Engineer: A phenylalanine on a target loop, ringed by binder side chains, marks this site on low choriolytic enzyme from Oryzias latipes.

The target sequence is: NAMKCFGAPDSCRWPKSSNGIVKVPYVVSDNYESDEKETIRNAMKEFAEKTCIHFVPRNNERAYLSLEPRFGCKSMMGYVGDKQVVVLQRFGCIKHAVIQHELLHALGFYHEHTRSDRDQHVKINWENIIKDFTHNFDKNDTDNLGTPYDYGSIMHYGRTAFGKDRKETITPIPNPKAAIGQTERMSDIDILRVNKLYKC

The starting minibinder is: GSYEPPPEENYNLLKAAYKLMGVKDPAKAAINMVKAMENEDPAAVEAFLKKFKKHVSGDHRKRTARAIKLLKEGKYGDMLNILFKVKKELA

In silico complex, binder last:
């Protein structure tokens, strides 16, 4: 479920160094508290343990992630080649899983339920989605990297995400009771996809 | 994608706040305030906070007043942190 780069191939991927490491420079806003900064660093640490992605403190790099306590939990997709803000609202976003979710967007990964083949794996109950949020359920043109649909992906919405009166917006296929929307950490398949995309 | 909608809790908390304040269409007001907060529109946010303050009491009113001060000082992240904690505690 990786984004496809517009223009030159791999132009939306963070560059890989000759030693096989993908360095992603970052700055954490001084407006975060020390325990919040530690939570952010711990979420980043797992990437270096399980992939070739190394989030490193920015020195003078032109391209880097700026983690800022603005409104919402959001990130730009992939490598922009300049400063890109990762928004981690202090209330609600300073959690291990949420931080990893946003960092996966910055590495070029879409939500799981927006995979190009998602209709084989989930039903979207459009009538149950709060009107202003229906675009979050549109499919993307994804490179799935030969990996199966992962109901346990940290990038997968829960079954009632943006539902009117908490109605189901996403129903798994063939088992409507399959668990979705876990909020603990990257799944094994999330990690596999990073390693495939960046040839770790 | 590159835009993750705000946490659903943010929308729900804003909707509940507008319902407390007696507005006619809390869902629409909440959507408009989500957009104002994403754009960091200080005038719109300050107007909301001043009205919300009138509908809370005690410690929550004092903390809402502090949030207004933080907004005026440009400390937007700190202001948001107070606001959502107050609203969560009221729910």
């Amino acid at each position: 479920n990786a984004m496809k780069c517009f223009g030159a191939p791999d132009s939306c991927r963070w560059p890989k160094s000759s030693n096989g490491i993908v360095k992603v420079p970052y700055v954490v806003s001084d407006n975060y508290e020390s325990d919040e900064k530690e939570t952010i660093r711990n979420a980043m640490k797992e990437f270096a343990e399980k992939t070739c992605i190394h989030f490193v403190p920015r020195n003078n790099e032109r391209a880097y992630l700026s983690l800022e306590p603005r409104f919402g939990c959001k990130s730009m997709m992939g490598y922009v080649g300049d400063k890109q803000v990762v928004v981690l609202q202090r209330f609600g976003c300073i959690k291990h899983a949420v931080i990893q979710h946003e960092l996966l967007h910055a590495l070029g990964f879409y939500h799981e339920h927006t995979r190009s083949d998602r209709d084989q794996h989930v039903k979207i109950n459009w009538e149950n989605i709060i009107k202003d949020f229906t675009h979050n359920f549109d499919k993307n043109d994804t490179d799935n990297l030969g990996t199966p649909y992962d109901y346990g992906s940290i990038m997968h919405y829960g079954r009632t995400a943006f539902g009117k009166d908490r109605k189901e917006t996403i129903t798994p296929i063939p088992n409507p009771k399959a668990a979705i929307g876990q909020t603990e950490r990257m799944s094994d398949i999330d990690i596999l996809r990073v390693n495939k995309l960046y040839k770790c | 994608g590159s835009y993750e909608p705000p946490p659903e809790e943010n929308y729900n908390l804003l909707k509940a706040a507008y319902k407390l304040m007696g507005v006619k269409d809390p869902a629409k007001a909440a959507i408009n305030m989500v957009k104002a907060m994403e754009n960091e529109d200080p005038a719109a946010v300050e107007a909301f906070l001043k009205k919300f303050k009138k509908h809370v009491s005690g410690d929550h009113r004092k903390r809402t007043a502090r949030a207004i001060k933080l907004l005026k000082e440009g400390k937007y992240g700190d202001m948001l942190n107070i606001l959502f904690k107050v609203k969560k505690e009221l729910a």

How do they meet?

Analyst: Every structure here, and every gain or loss in binding, is computed rather than measured. That phenylalanine is target Phe71, surrounded by binder Asn10, Val34, Met37, Glu38, Leu80 and Phe84. Target Phe91 meets binder Glu9, Leu13, Phe84, Lys85 and Lys88. Binder Glu4 hydrogen-bonds to target His101 and His111, close to the like charge of target Glu102.

Engineer: What is the verdict on the trial combining p.Gly1Met, p.Asp78Ser and p.Lys85Tyr?

Analyst: Predicted to be detrimental against the parent, meaning the best design so far. In helix 5, binder Ser78 keeps only a hydrogen bond where aspartate forms a salt bridge with target Arg90, and Tyr85 loses lysine's contact with target Phe91. Binder Met1 merely grazes the target. Either loss could matter, but the pose also shifts, so blame cannot be assigned.

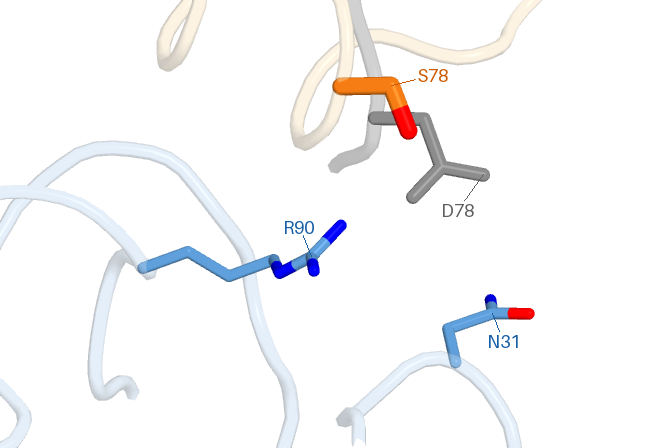
The p.Asp78Ser substitution beside target Asn31 and Arg90, with the old side chain gray, the new one orange and target residues blue. Each close-up shows one of several predicted models, with close polar atoms joined by dashes; a bond that most other predictions lack is treated as absent in the text.

Engineer: Judge the variant with p.Glu4Asp and p.Met37Leu: does binding drop?

Analyst: No, predicted binding holds steady, and the parent stays. The shorter binder Asp4 keeps both histidine bonds and adds target His105 and Cys73 as partners, yet remains near target Glu102. Binder Leu37 covers target Phe71 as methionine does. The shifted pose loses packing on target Phe133, Phe162 and Arg90, perhaps offsetting the gains.

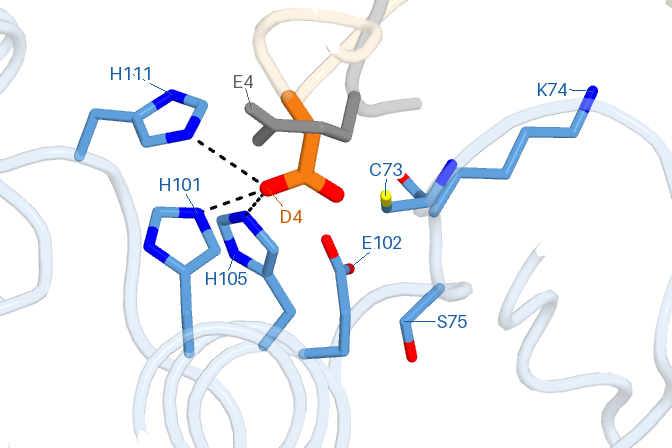
The p.Glu4Asp substitution among target Cys73, His101, Glu102, His105 and His111.

Engineer: Would p.Glu38Trp hurt how this binder sticks?

Analyst: Yes, it's predicted to hurt. From helix 2, the tryptophan keeps target Phe71 and also reaches Lys74, Phe133 and Phe162. However, the binder moves, its Glu8 losing target Phe162 and its Tyr11 losing target Ile130. The bulky ring seems to win contacts at the expense of helix 1.

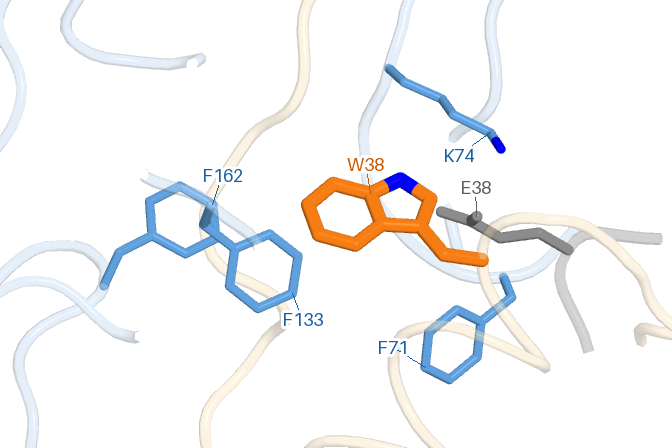
The p.Glu38Trp substitution with target Phe71, Lys74, Phe133 and Phe162.

Engineer: Your verdict on p.Glu4His with p.Pro5Tyr?

Analyst: Neutral in the prediction, so neither is kept. Binder His4 gives up the bonds to target His101 and His111, while removing an acid from beside Glu102. Binder Tyr5 leaves target Phe162 for Gly72, Cys73, Gly92 and Val98, pairing its backbone with that cysteine. This looks like one grip exchanged for another.

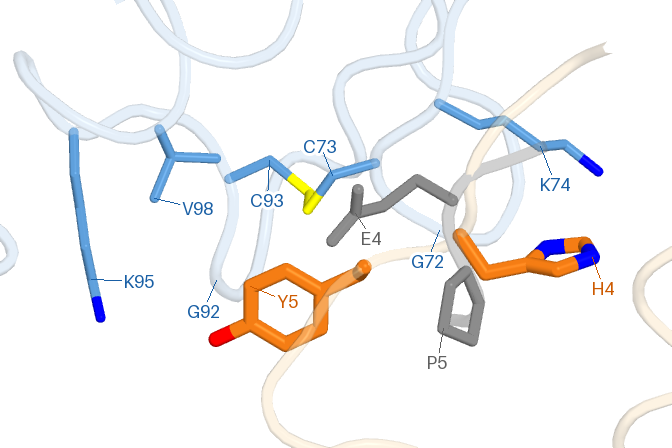
The p.Pro5Tyr and p.Glu4His substitutions near target Gly72, Cys73, Gly92 and Val98, with the old binder overlaid on the new pose.

Engineer: Does binding drop with p.Glu38Ile and p.Asn81Ile?

Analyst: Yes, modelled binding drops. Binder Ile38 still rests on target Phe71 and adds a backbone bond to Lys74, while binder Ile81 still meets target Arg90. As with tryptophan at 38, the pose changes and helix 1 loses contacts with target Phe162 and Ile130. That casts suspicion on replacing the glutamate, though this trial doesn't isolate it.

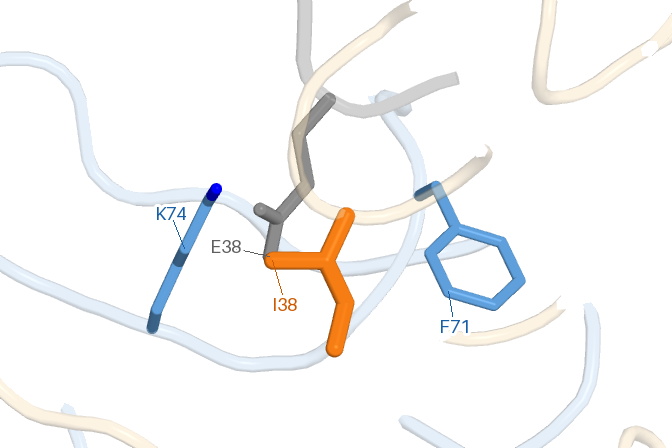
The p.Glu38Ile substitution beside target Phe71 and Lys74.

Engineer: Would p.Ser2Met together with p.Asn10Leu hurt?

Analyst: Yes, it's predicted to hurt badly. In the parent, binder Ser2 has no stable partner, whereas Asn10 lies against target Phe71 and hydrogen-bonds to target Gln89. Leucine's side chain cannot make that bond, a plausible cause. But the variant cannot be placed reliably on the target, and the methionine may contribute.

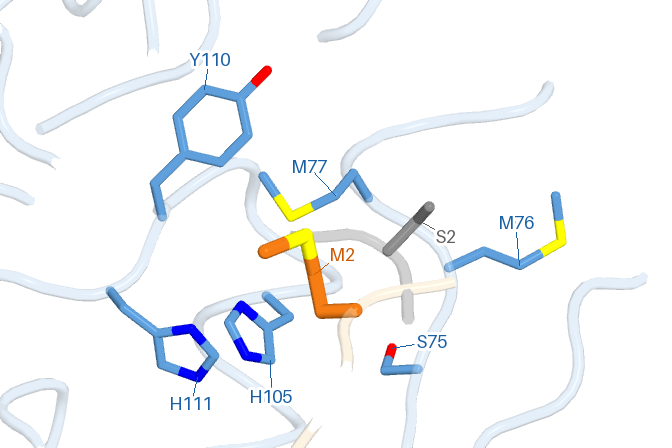
The p.Ser2Met substitution with target Ser75, Met77, His105 and His111.

Engineer: What is the verdict on p.Met37Tyr plus p.Lys88His?

Analyst: Detrimental, as computed. Binder Tyr37 still touches target Phe71, but His88 loses lysine's hold on target Phe91. The pose shifts, and binder Val34 leaves target Phe71. Crowding around one ring or uncovering the other could be responsible.

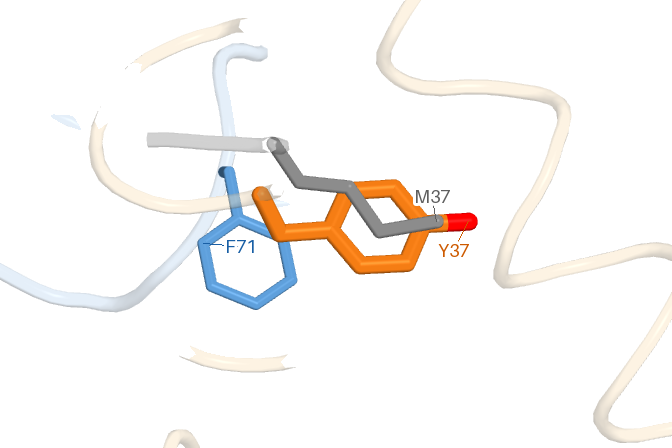
The p.Met37Tyr substitution beside target Phe71.

Engineer: Judge p.Pro6Gly with p.Val34Ile: does binding fall?

Analyst: No, it is expected to hold, and the parent is unchanged. Binder Gly6 loses proline's packing against target Gly72, while Ile34 preserves valine's hydrophobic contact with target Phe71. As the binder resettles, its Tyr3 gains hydrogen bonds and its Phe84 leaves target Phe71 and Phe91, possibly an even trade.

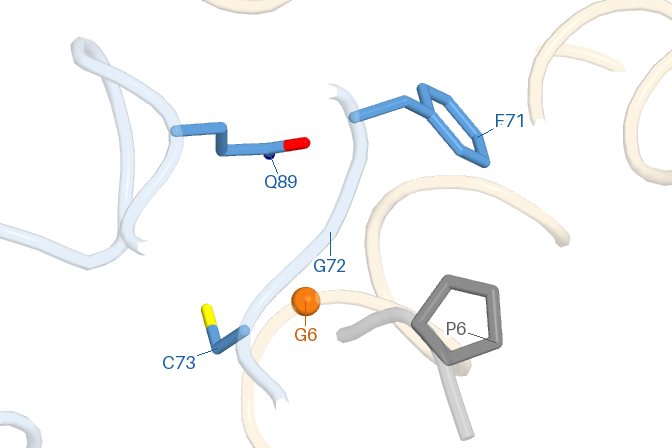
The p.Pro6Gly substitution near target Phe71, Gly72, Cys73 and Gln89.

Engineer: Would p.Pro7Gly weaken the binder's hold?

Analyst: No, it's predicted to help, and this variant becomes the parent. Neither residue at this helix 1 position has a lasting target contact, so contacts don't explain the gain. Removing the third of three consecutive prolines may let the binder's N-terminus settle more easily.

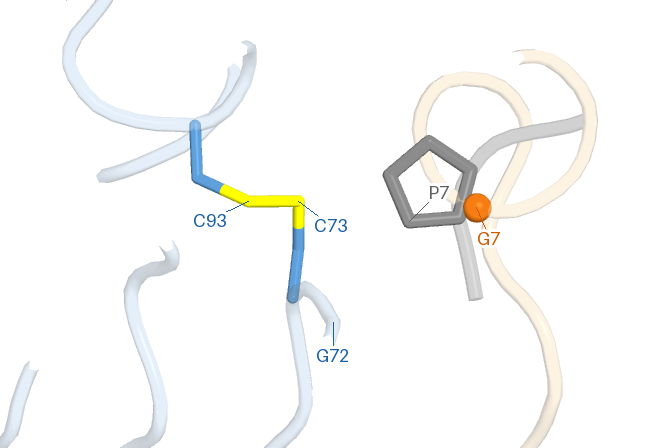
The p.Pro7Gly substitution with target Gly72, Cys73 and Cys93.

Engineer: And the verdict on p.Glu4Asp with p.Glu38Leu?

Analyst: Predicted to be detrimental. In this parent, binder Glu4 already bonds to target His101, His105 and His111; aspartate keeps those bonds but no longer lies against target Cys73. Binder Leu38 touches target Phe71 and Lys74, while binder Asn81 loses target Arg90. Since aspartate appears in an earlier neutral trial, losing the acid at 38 is the likelier cause, though unproven.

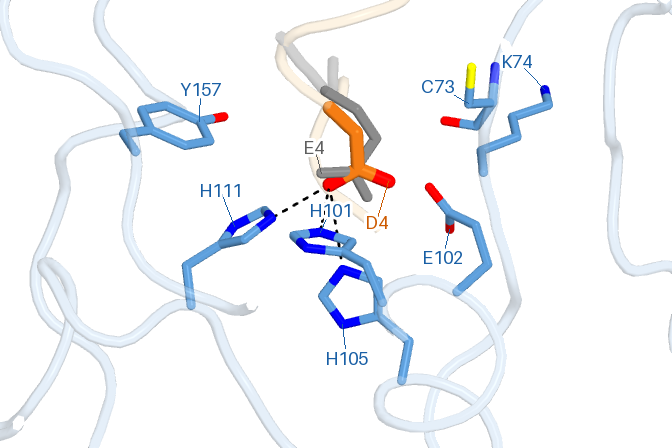
The p.Glu4Asp substitution with target Cys73, His101, Glu102, His105 and His111.

Engineer: Take p.Ile31His with p.Gly77Ile: does binding drop?

Analyst: No, predicted binding climbs, and both carry forward. Binder His31 keeps target Asp132 but loses Phe133. Binder Ile77 lies against target Asn31, Pro69 and Arg70, where glycine only brushes Pro69, and binder Glu40 gains contact with that arginine. The added hydrophobic surface may help, but neither substitution is tested alone.

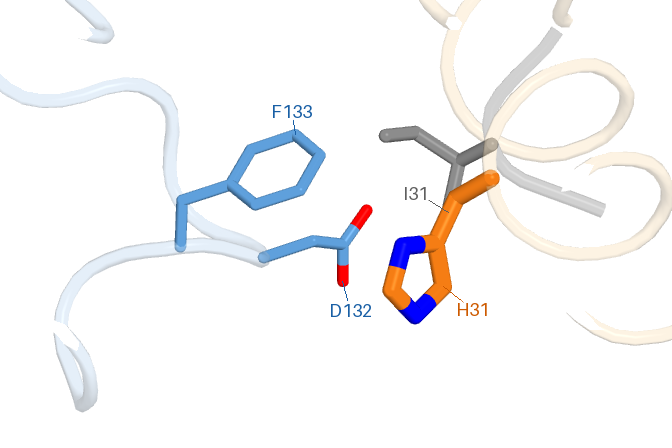
The p.Ile31His substitution beside target Asp132 and Phe133.

Engineer: Would p.Pro6Gly and p.Lys87Leu do harm?

Analyst: No, they're expected to help, giving a new parent. Binder Gly6 loses proline's packing on target Cys73 and Cys93, and Leu87 loses lysine's contact with target Phe91. Meanwhile binder Glu9 and Leu13 settle onto that ring. The benefit may therefore be indirect, through the seating of helix 1.

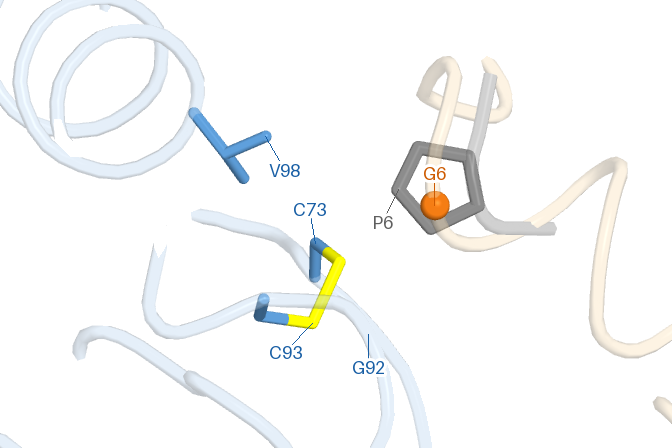
The p.Pro6Gly substitution near target Cys73, Gly92, Cys93 and Val98.

Engineer: Your verdict on p.Glu9Leu, p.Met33Gln and p.Ile77Gly?

Analyst: Slightly beneficial in the prediction, and all are kept. Binder Leu9 offers target Phe91 a more hydrophobic partner than glutamate, while position 33 stays off the interface. With glycine back at 77, packing on target Pro69 fades, but binder Asp78 and Asn81 regain target Arg90, and binder Lys85 regains target Phe91. The small gain cannot be apportioned.

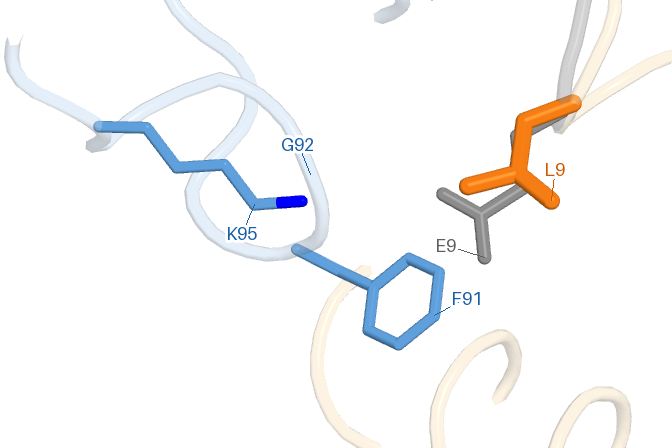
The p.Glu9Leu substitution with target Phe91, Gly92 and Lys95.

Engineer: Judge p.Gly6Gln with p.His31Ile: does binding drop?

Analyst: No, computed binding rises, and both are kept. Where glycine hardly reaches the target, binder Gln6 fits against target Cys73, Gly92 and Cys93 and hydrogen-bonds to the Phe91 backbone. Binder Ile31 recovers target Phe133. The binder's first three residues gain backbone hydrogen bonds, although its Tyr11 loses target Ile130. Either substitution could drive the gain.

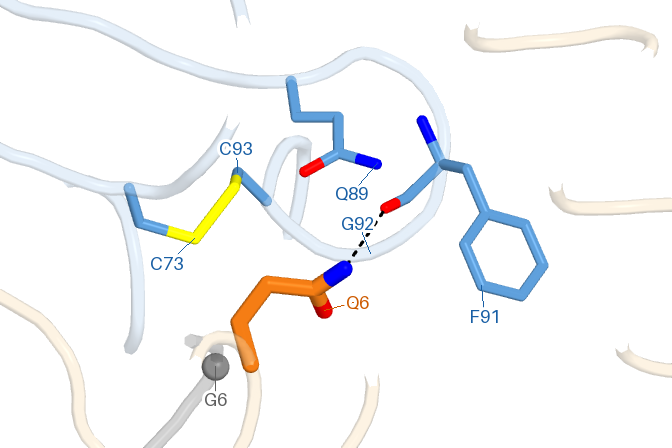
The p.Gly6Gln substitution among target Cys73, Gln89, Phe91, Gly92 and Cys93.

Engineer: Which design is best overall?

Analyst: That one, predicted to bind far better than the start, with a confidently modelled interface. It carries p.Pro6Gln, p.Pro7Gly, p.Glu9Leu, p.Met33Gln and p.Lys87Leu.

Its sequence is: GSYEPQGELNYNLLKAAYKLMGVKDPAKAAINQVKAMENEDPAAVEAFLKKFKKHVSGDHRKRTARAIKLLKEGKYGDMLNILFKVLKELA

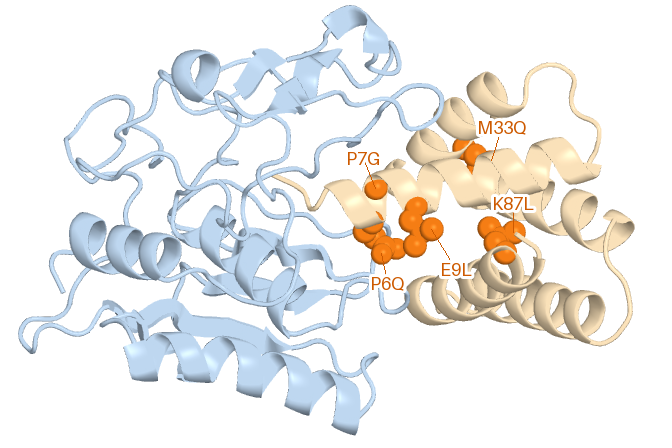
The whole final complex, with the target pale blue, the binder pale orange and side chains that differ from the start as orange spheres.

Engineer: So what does this target want from a binder?

Analyst: The predictions favor covering target Phe71 with hydrophobic binder residues at 34, 37, 80 and 84, and target Phe91 with binder Leu9, Leu13, Phe84, Lys85 and Lys88. Binder Ile31 suits target Phe133. Polar partners border these patches: binder Asn10 for target Gln89, and binder acids at 38, 40 and 78 for target Lys74, Arg70 and Arg90 respectively.

They also favor glutamine at binder position 6 and glycine at 7, with an N-terminal backbone that bonds to target Cys73, Ser75 and the histidine cluster. They argue against bulky or hydrophobic replacements for binder Glu38. Disturbing binder Asn10, Asp78, Lys85 or Lys88, or putting tyrosine at 37, also looks risky, although that evidence comes only from combined substitutions.